# Fitting a nanobody to the protease Prp

A protein surface that mixes hydrocarbon with exposed backbone poses a double problem. Its nonpolar side chains are best covered closely, yet every amide or carbonyl buried in the process gives up water and needs a new hydrogen-bond partner. The site considered here was of this kind: a helix, a loop and a strand on the ribosomal processing cysteine protease Prp from Erysipelotrichia. The binder was a nanobody, a single antibody domain with three binding loops, CDR1 to CDR3, on a supporting framework.

All the structures were modeled, so every effect on binding described here is a prediction and not a measurement.

Target sequence: MIKVTCEVKNSQIASLEIKGHAQSAEPGQDLVCSAVSAVTFGGLNALRNTQQNLNVEVQEGYVLITRSGEVESADEVVLTTILTQLETIARDYPKYVKILQKGKLKQ

Starting nanobody: QVQLVETGGGLVQPGGSLRLSCTASGFTVGIHVMTWYRQAPGKQRELVAVIFGDGDNTNYTDSVRGRFTISRDNTKNMVYLQMNSLKPEDTAVYYCNVDGRSSWGQGTQVTVSS

Here is the predicted structure of the unmutated complex.
Amino acid sequence: MIKVTCEVKNSQIASLEIKGHAQSAEPGQDLVCSAVSAVTFGGLNALRNTQQNLNVEVQEGYVLITRSGEVESADEVVLTTILTQLETIARDYPKYVKILQKGKLKQ
Amino acid sequence: QVQLVETGGGLVQPGGSLRLSCTASGFTVGIHVMTWYRQAPGKQRELVAVIFGDGDNTNYTDSVRGRFTISRDNTKNMVYLQMNSLKPEDTAVYYCNVDGRSSWGQGTQVTVSS
């Protein structure tokens, strides 16, 4: 089970935690794990200038992104895009991916 | 085939410096999240530094911030860890990693003797 936890403050992503995407035991789960990993790391690699206001922790099957300040508008779009793509995967594969969102990103 | 090879470890006195290198093959380091980890005897592997994004954004664990610098050279497909002001607590095997994958190289031993 891949678990995604998102905290939103002031209509901005304050933290995003993704875990369980390194598991490989079951058919179909490998595909979903690969999709979640591609979205997560592809998004991180699209960030341009976080001004050290994003703390990124990476461990095997674990990513935590924590906001400590403002980032450029392009990087805001990248962060919201990561979440949107994870939501899309979770909607298609609710057996394998669960998302918990605390707070409202937009009206 | 993706391979990561760590080099540059050694024995150094407290206050000394070392530069670790990670040679990558089978992929391009510049379009991946690259990390350095370390594992001391009897401890879990811990994050040391990460480099990510188009602008080479970096972050560090608190115990090394200001002393260690992660960097990469996309033309040589290498990632570096410059370690300054080394302390005995920095003694560990150091590993590089791509995108948090579960495959690990042999690492490179750093020993800081007091």
């Amino acid at each position: 089970m891949i678990k995604v936890t998102c905290e939103v403050k002031n209509s901005q992503i304050a933290s995003l935690e993704i875990k369980g995407h390194a598991q490989s035991a079951e058919p179909g789960q490998d595909l979903v794990c690969s999709a979640v990993s591609a979205v997560t790391f592809g998004g991180l690699n699209a960030l341009r200038n976080t001004q050290q206001n994003l703390n990124v922790e990476v461990q095997e099957g674990y990513v935590l992104i924590t906001r400590s300040g403002e980032v450029e508008s392009a990087d805001e779009v990248v962060l919201t895009t990561i979440l949107t793509q994870l939501e899309t995967i979770a909607r298609d594969y609710p057996k394998y991916v669960k998302i918990l969102q605390k707070g409202k990103l937009k009206q | 085939q993706v391979q990561l090879v760590e080099t540059g470890g050694g024995l150094v006195q407290p206050g000394g410096s070392l530069r670790l290198s990670c040679t990558a093959s089978g992929f391009t380091v510049g379009i991946h999240v690259m990390t350095w980890y370390r594992q001391a005897p009897g401890k879990q592997r811990e994050l040391v530094a990460v480099i990510f994004g188009d602008g080479d954004n970096t972050n560090y664990t608190d115990s090394v911030r200001g002393r260690f610098t992660i960097s990469r050279d996309n033309t040589k497909n290498m990632v570096y860890l410059q370690m300054n002001s080394l302390k005995p607590e920095d003694t560990a095997v150091y590993y590089c990693n791509v995108d948090g994958r579960s495959s690990w190289g042999q690492g490179t031993q750093v020993t800081v003797s007091s």

Residues are numbered sequentially along each chain, without an antibody numbering scheme.

In the starting model, the nanobody's Val33 lay against the target's helix at Phe41 and Leu44, while the CDR1 backbone hydrogen-bonded to the target's Asn45. CDR2 followed the target's loop into the strand, where the framework residue Tyr37 bonded to the backbone of the target's Val58. At each step, a script made substitutions in the working design, the best one so far, and the variant was compared with it.

## Step 1: G53M and G55E

Together, G53M and G55E in CDR2 underperformed by a wide margin in silico. The binder's Gly53 had grazed the target's Leu44, Asn45 and Leu47, and Gly55 had formed a backbone-to-backbone hydrogen bond with the target's Arg48. The variant could not be placed reliably on the target. Glycine permits close approaches and backbone angles that other residues resist, so either substitution might have disturbed the loop. Neither was kept.

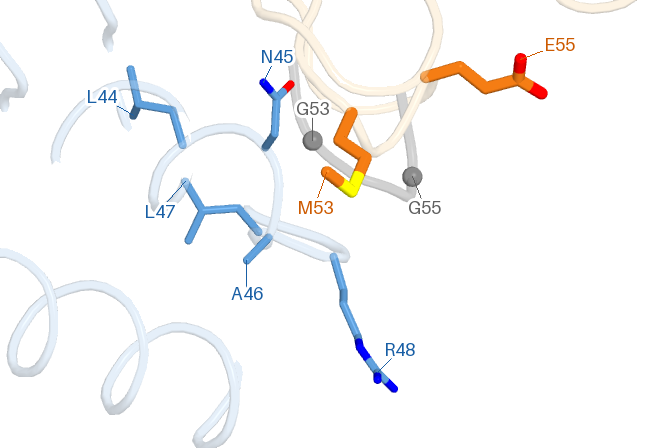
G53M and G55E are laid onto the earlier pose beside target residues Leu44 to Arg48, with old side chains in gray, new ones in orange and the target's residues in blue. Only one of the repeated predictions is pictured each time, with dashes for its possible hydrogen bonds; the discussion ignores those that don't recur across predictions.

## Step 2: G55H

G55H on its own was predicted to diminish binding. His55 still hydrogen-bonded to the backbone of the target's Arg48, but the binder's Phe52 lost its packing on the target's Leu47, and Asn59 its packing on the target's Asn55. The framework also shifted, gaining contacts with the target's Val58 and Glu60 and losing one with Glu57. With this version of CDR2, histidine apparently came at the cost of neighboring contacts, and Gly55 stayed.

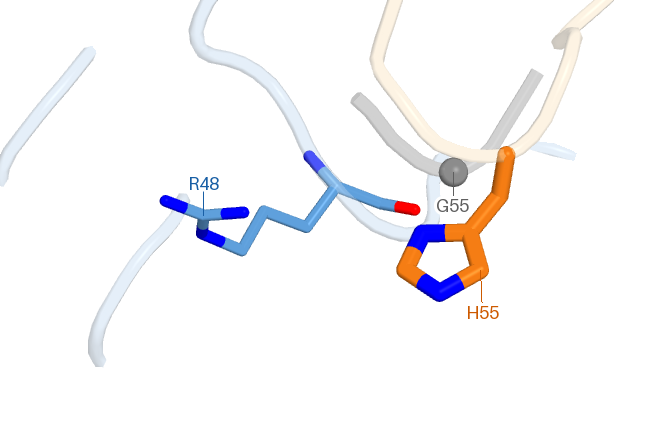
G55H is shown beside the target's Arg48.

## Step 3: F52I and N57L

The CDR2 pair F52I and N57L fell far short of the working design in silico. The binder's Phe52 had rested on the target's Leu47 and Val56, while Asn57 had hydrogen-bonded to the target's Thr50 and the backbone of its Leu47. No dependable complex emerged afterward. Isoleucine lacks the broad face of a ring, and leucine cannot supply an amide's hydrogen bonds. Either loss could have mattered, and the pair was discarded.

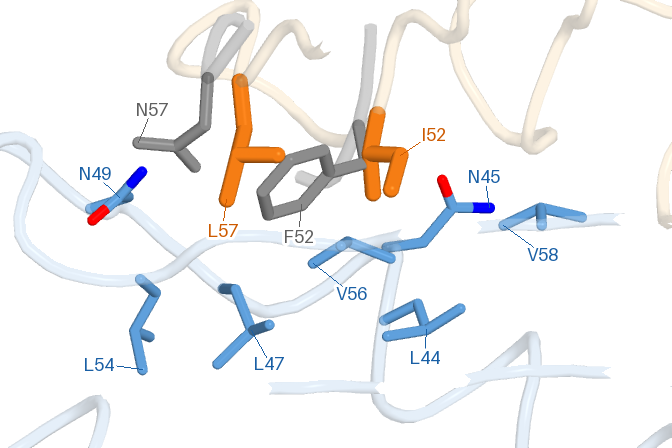
F52I and N57L appear among target residues including Leu47, Asn49, Leu54 and Val56.

## Step 4: V33I

With V33I in CDR1, the design underperformed in silico. Like valine, Ile33 covered the target's Phe41 and Leu44, but the backbone hydrogen bond from this position to the target's Asn45 disappeared. The extra carbon may have nudged the main chain out of place without reaching any new partner. Valine was retained.

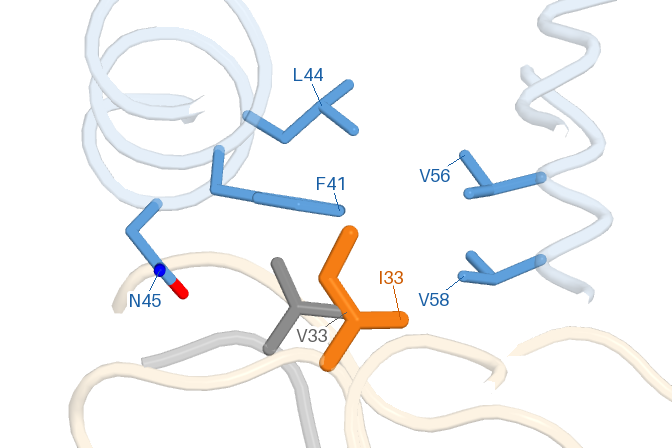
V33I is shown near the target's Phe41, Leu44 and Asn45.

## Step 5: D54G and N59D

Combining D54G with N59D was predicted to diminish binding sharply. The binder's Asp54 had paired its backbone with that of the target's Asn45 and Leu47. Asn59 had hydrogen-bonded to the target's Asn55 and the backbone of its Leu54. The variant's position on the target was uncertain. Glycine may have loosened CDR2, or aspartate may have failed where the amide had served as a hydrogen-bond donor. The effects could not be separated, and both substitutions were dropped.

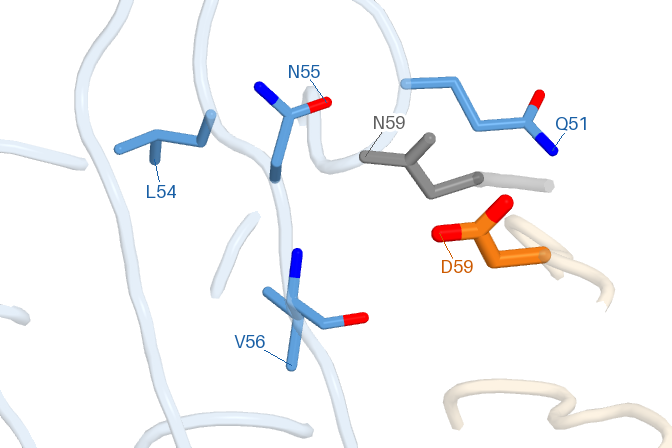
N59D is shown with the target's Gln51, Leu54, Asn55 and Val56.

## Step 6: F52Y and D54P

Together, F52Y and D54P in CDR2 outperformed the working design in silico. Tyr52 kept the ring's contact with the target's Val56, no longer packed on the target's Leu47, and added a hydrogen bond to the target's Asn49. Pro54 only brushed the target's loop, so the backbone bonds of Asp54 were gone, as was that of Gly55. Elsewhere, the binder's Val33 gained packing on the target's Asn45, Tyr37 moved its bond from the backbone of the target's Val58 to that of Glu60, and the binder's Arg45 formed a salt bridge with that glutamate.

Tyrosine offers a nonpolar ring with a polar tip, a plausible match for this mixed surface, while proline may have stiffened the loop in a useful shape. Neither could be credited alone. Both entered the working design.

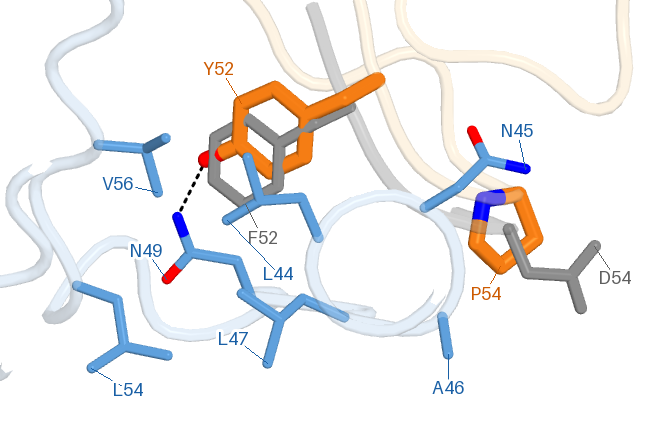
F52Y and D54P are shown among target residues including Asn45, Leu47, Asn49 and Val56.

## Step 7: Y52L

Y52L was predicted to diminish binding greatly. Tyr52 had linked the target's Val56 and Asn49, whereas the leucine variant found no convincing placement. Leucine is hydrophobic but has neither a flat ring nor a hydroxyl. Since phenylalanine had supported a complex and the isoleucine-containing variant had not, the ring seemed the more basic requirement. Tyr52 remained.

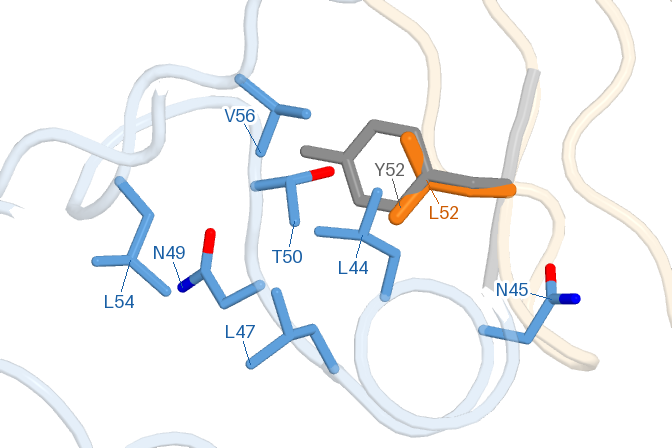
Y52L is shown near the target's Leu47, Asn49, Thr50 and Val56.

## Step 8: G53T

The G53T variant underperformed heavily in silico. In the working design, the backbone of the binder's Gly53 now hydrogen-bonded to the target's Asn45. With threonine there, the complex could not be modeled with confidence. A side chain that branches right beside the backbone probably obstructed such a close approach, and the substitution was set aside.

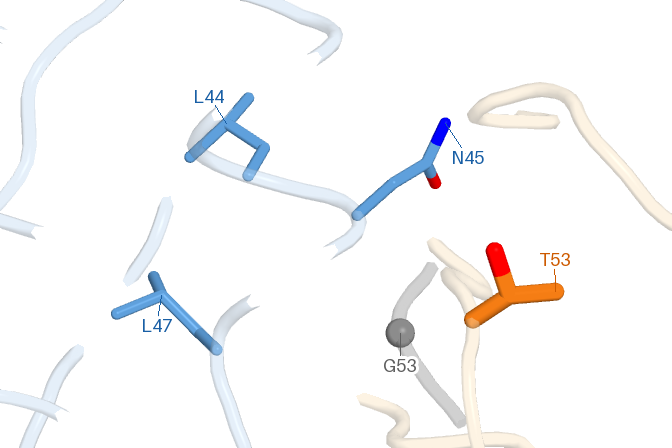
G53T is shown beside the target's Leu44, Asn45 and Leu47.

## Step 9: V33L

For V33L, the prediction was diminished binding. Leu33 still covered the target's Phe41 and Leu44, reached on to Val58, and replaced valine's packing on the target's Asn45 with a backbone hydrogen bond. The binder's Asp99 also gained a bond to that asparagine, but Ile31 and Gly53 lost theirs. As with isoleucine, a larger side chain seemed to upset the backbone bonding around the target's Asn45, so Val33 stayed.

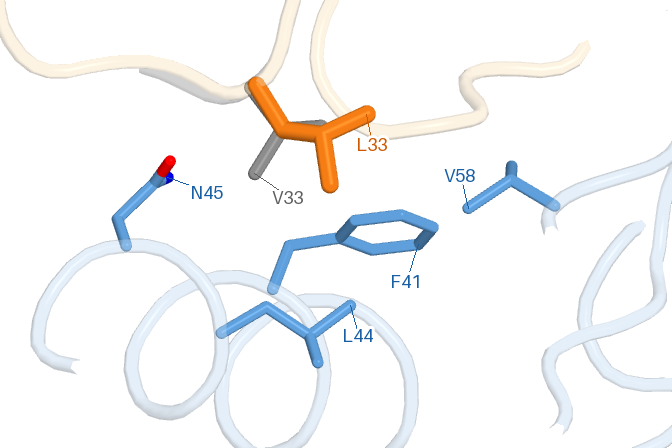
V33L appears with the target's Phe41, Leu44, Asn45 and Val58.

## Step 10: G100L

In CDR3, G100L was predicted to diminish binding substantially. Gly100 had made only glancing contact with the target's Ala22 and Phe41. Leu100 settled against Phe41, and the binder's Val33 and Asp99 gained hydrogen bonds to the target's Asn45. However, the framework residues Tyr37, Arg45 and Leu47 lost contacts with the target's Gln59, Glu60 and Val58, respectively. The added bulk may have levered the framework away from the strand, and leucine was not kept.

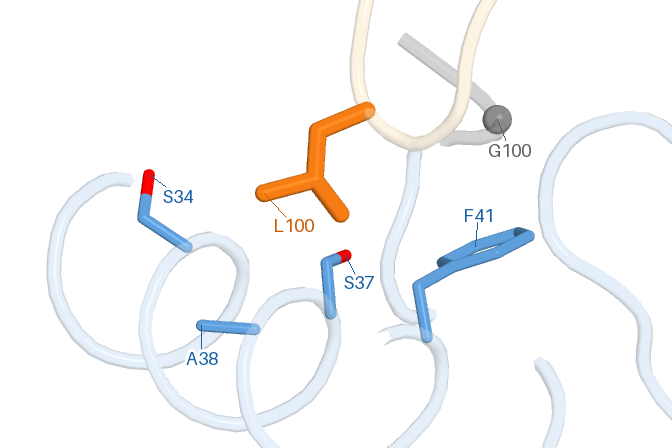
G100L is shown near the target's Ser34, Ser37, Ala38 and Phe41.

## Step 11: G53Y

G53Y underperformed severely in silico. Where the binder's Gly53 had brought its backbone up to the target's Asn45, tyrosine left no trustworthy model of the complex. The ring probably had no room beside the helix, consistent with the result for the smaller threonine. Glycine was retained.

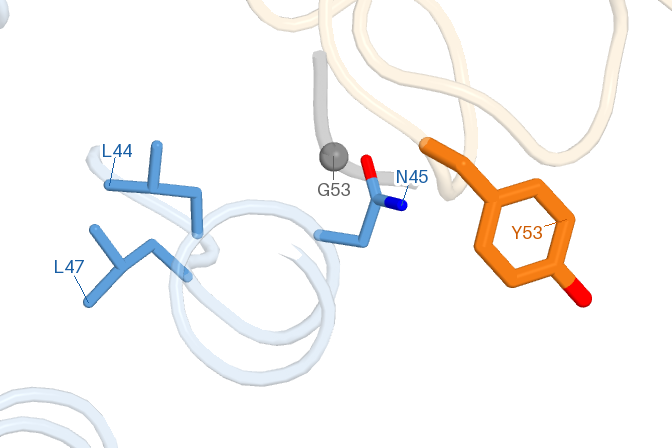
G53Y is shown with the target's Leu44, Asn45 and Leu47.

## Step 12: P54R

A large drop in binding was predicted for P54R. Proline had only skimmed target residues Asn45 to Arg48, and Arg54 added a backbone-to-backbone hydrogen bond with the target's Leu47. Yet the binder's Val33 lost its packing on the target's Asn45, and the binder's Leu47 came off the target's Val58. Proline's value may therefore have lain in shaping CDR2 more than in touching the target, and it stayed.

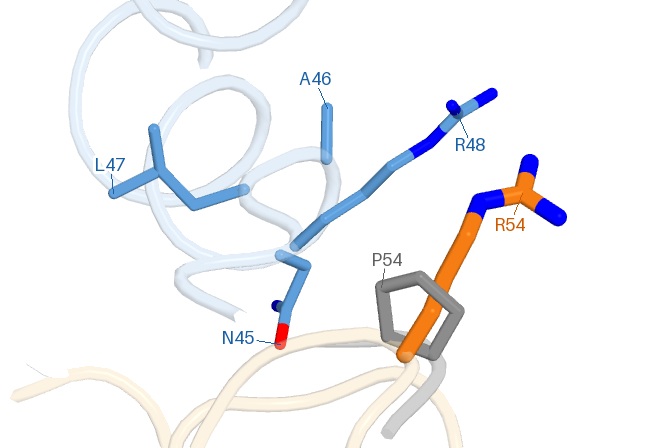
P54R appears beside the target's Asn45, Ala46, Leu47 and Arg48.

## Step 13: N59L

The design carrying N59L underperformed in silico. The binder's Asn59 had hydrogen-bonded to the backbone of the target's Val56, whereas Leu59 merely leaned on that residue. The exposed edge of a strand offers polar groups that an amide can satisfy and a hydrocarbon cannot, which probably explained the loss. Asparagine was kept.

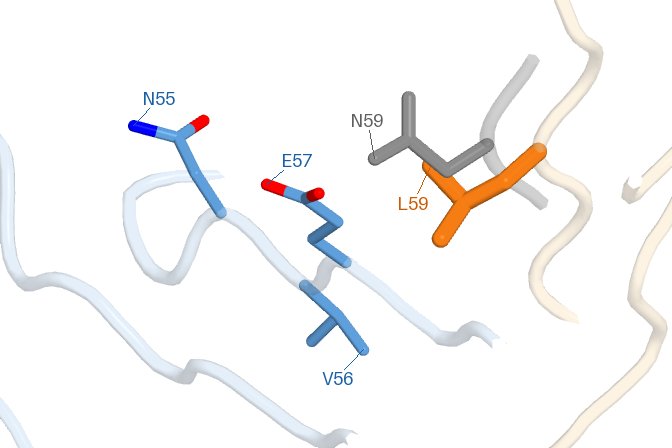
N59L is shown along the target's Asn55, Val56 and Glu57.

## Step 14: V33I

V33I, now made alongside Tyr52 and Pro54, underperformed markedly in silico. Val33 had fitted against the target's Phe41, Leu44 and Asn45, but this time isoleucine gave no reliable complex at all. The revised CDR2 may have left even less room for an extra carbon. Valine again remained.

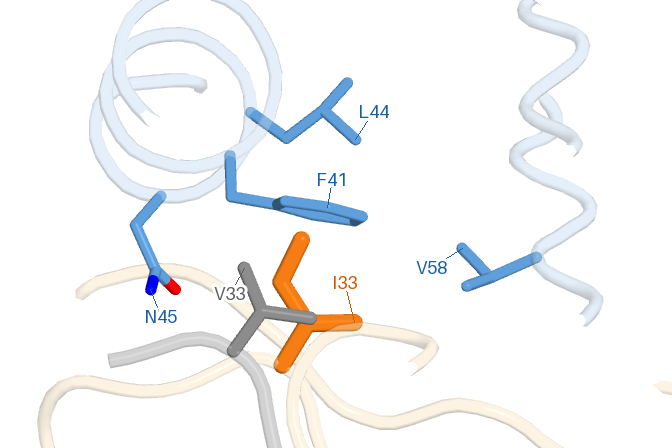
V33I is shown among the target's Phe41, Leu44, Asn45 and Val58.

## Step 15: S102Y

S102Y in CDR3 was predicted to diminish binding. Serine had lain just within reach of the target's Ala22, while Tyr102 packed against it and hydrogen-bonded to its backbone. Meanwhile the binder's Tyr37 lost its bond to the backbone of the target's Glu60. The new contacts at the rim apparently did not repay the disturbance to the framework, and Ser102 stayed.

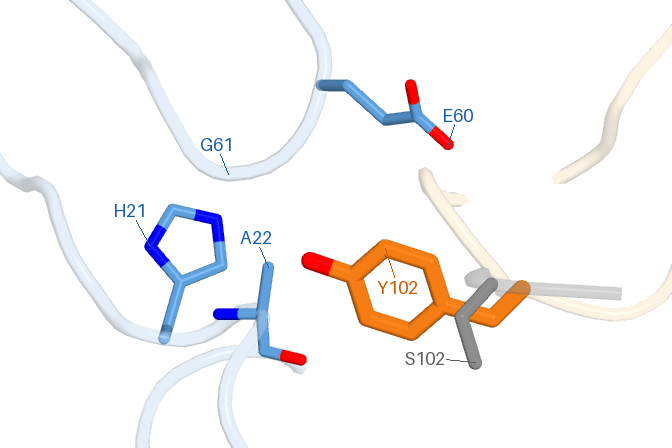
S102Y is shown near the target's His21, Ala22, Glu60 and Gly61.

## Step 16: G100R

With G100R, predicted binding diminished steeply. The light touch of the binder's Gly100 on the target's Ala22 and Phe41 gave way to a variant with no well-defined placement. Both nonpolar leucine and charged arginine had now fared badly here, suggesting a need for small size or for glycine's backbone freedom. Arginine was discarded.

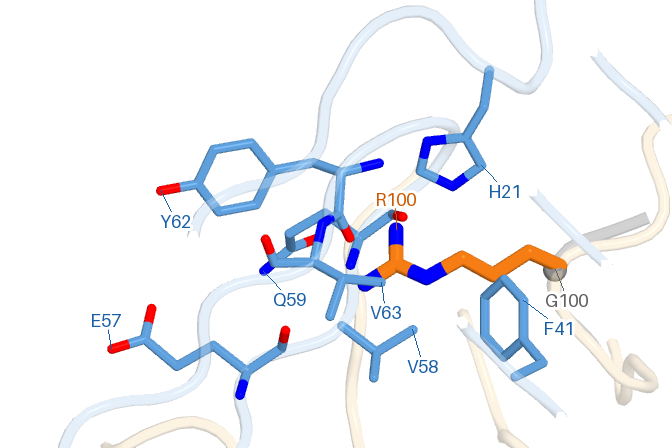
G100R is laid onto the earlier pose near target residues including His21, Phe41, Val58 and Gln59.

## Step 17: G53M

Made without a second substitution, G53M underperformed by a long way in silico. The binder's Gly53 had bonded through its backbone to the target's Asn45, and methionine, for all its flexibility, yielded no credible complex. Branched, aromatic and unbranched side chains had all given this result, which pointed to a lack of space or a glycine-specific turn. Gly53 was retained.

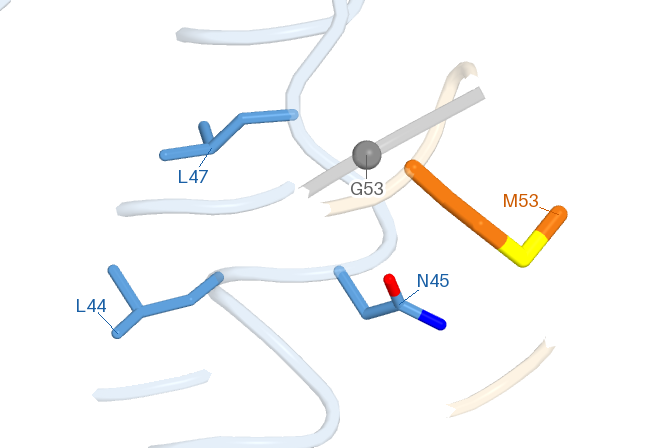
G53M appears next to the target's Leu44, Asn45 and Leu47.

## Step 18: P54N

P54N was predicted to diminish binding greatly. Like proline, Asn54 hardly engaged the target's loop. The binder's Tyr37 exchanged its bond to the backbone of the target's Glu60 for bonds to Val58 and Gln59. As with arginine, the binder's Val33 and Leu47 lost their packing on the target's Asn45 and Val58, respectively. These changes did not fully explain so large an effect, but they fitted a structural role for proline, which was kept.

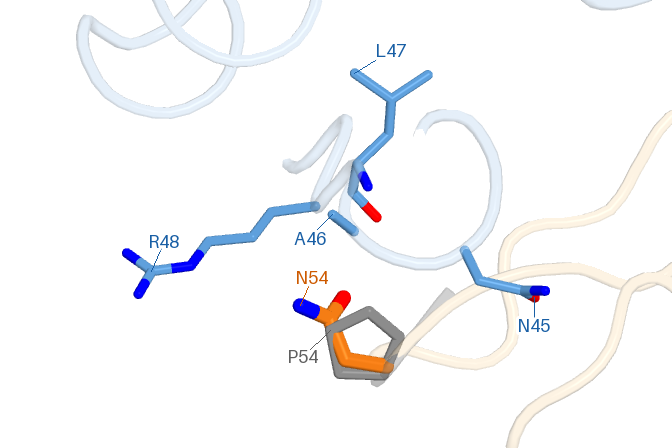
P54N is shown beside target residues Asn45 to Arg48.

## Step 19: G55H

G55H, now made next to Pro54, was predicted to boost binding. Gly55 had no lasting contact in the working design, whereas His55 lay against the target's Arg48, and a histidine ring is well suited to packing on arginine. The binder's Tyr52 gained a hydrogen bond to the target's Thr50, while Thr35 packed on the target's Val58 and Tyr37 returned to its backbone. The contacts of the binder's Tyr37 and Arg45 with the target's Glu60 were lost, as was the packing of Val33 on the target's Asn45.

The same substitution had underperformed in step 2, when glycine still had a backbone bond of its own. Tyr52 and Pro54 had presumably repositioned the loop so that histidine could be accommodated. His55 joined the working design.

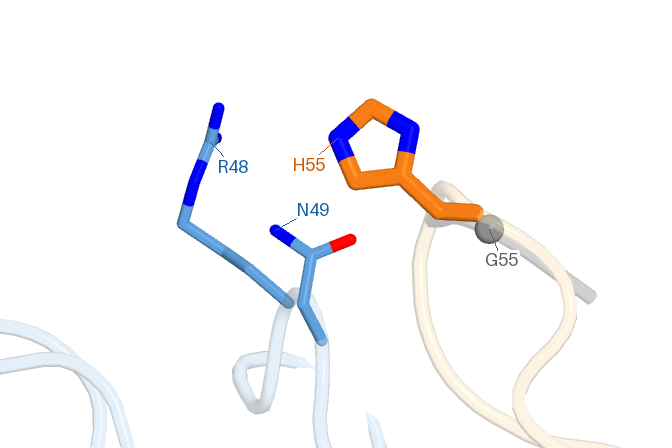
G55H is shown with the target's Arg48 and Asn49.

## The resulting design

The best design overall carried F52Y, D54P and G55H, all in CDR2. It far outperformed the starting nanobody in silico, and its interface was modeled with confidence.

Final nanobody: QVQLVETGGGLVQPGGSLRLSCTASGFTVGIHVMTWYRQAPGKQRELVAVIYGPHDNTNYTDSVRGRFTISRDNTKNMVYLQMNSLKPEDTAVYYCNVDGRSSWGQGTQVTVSS

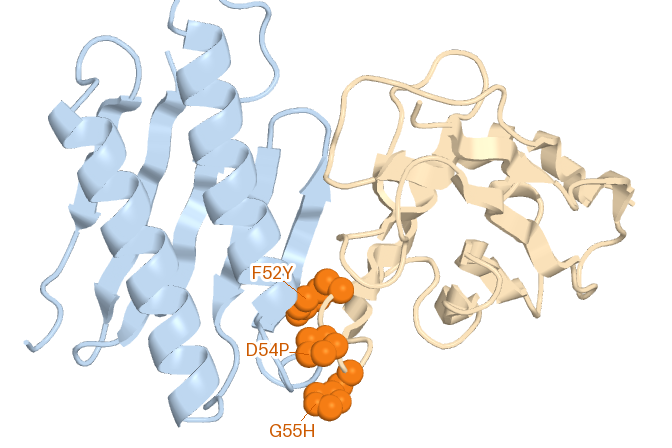
The whole final complex is shown with the target in pale blue, the binder in pale orange and the side chains that differ from the start as orange spheres.

## What this target wants from a binder

At the helix, the predictions favored a compact fit. The binder's Val33 covered the target's Phe41 and Leu44, while the backbones of Ile31 and Gly53 reached the target's Asn45. Valine was preferred to larger aliphatic residues at position 33, and glycine to every replacement tried at 53 and 100.

At the loop, they favored an aromatic ring at binder position 52, where tyrosine covered the target's Leu44, Leu47 and Val56 and bonded to Thr50. Proline suited position 54, and histidine at 55 helped against the target's Arg48 only once Tyr52 and Pro54 were present.

From the loop along the strand, they favored polar partners for the target's backbone. The binder's Asn57 bonded to the target's Leu47, Arg48 and Thr50, Asn59 to Leu54 and Val56, and Tyr37 to Val58 and Gln59. Of these, only Asn59 was changed on its own, so the support for the others came mainly from the modeled contacts.

The predictions argued against crowding the helix, enlarging CDR3 at positions 100 or 102, giving up the ring at 52 or the proline at 54, and replacing the amide at 59 with hydrocarbon. A new local contact was often accompanied by losses elsewhere, so the favored substitutions were those that suited the fit of the whole interface.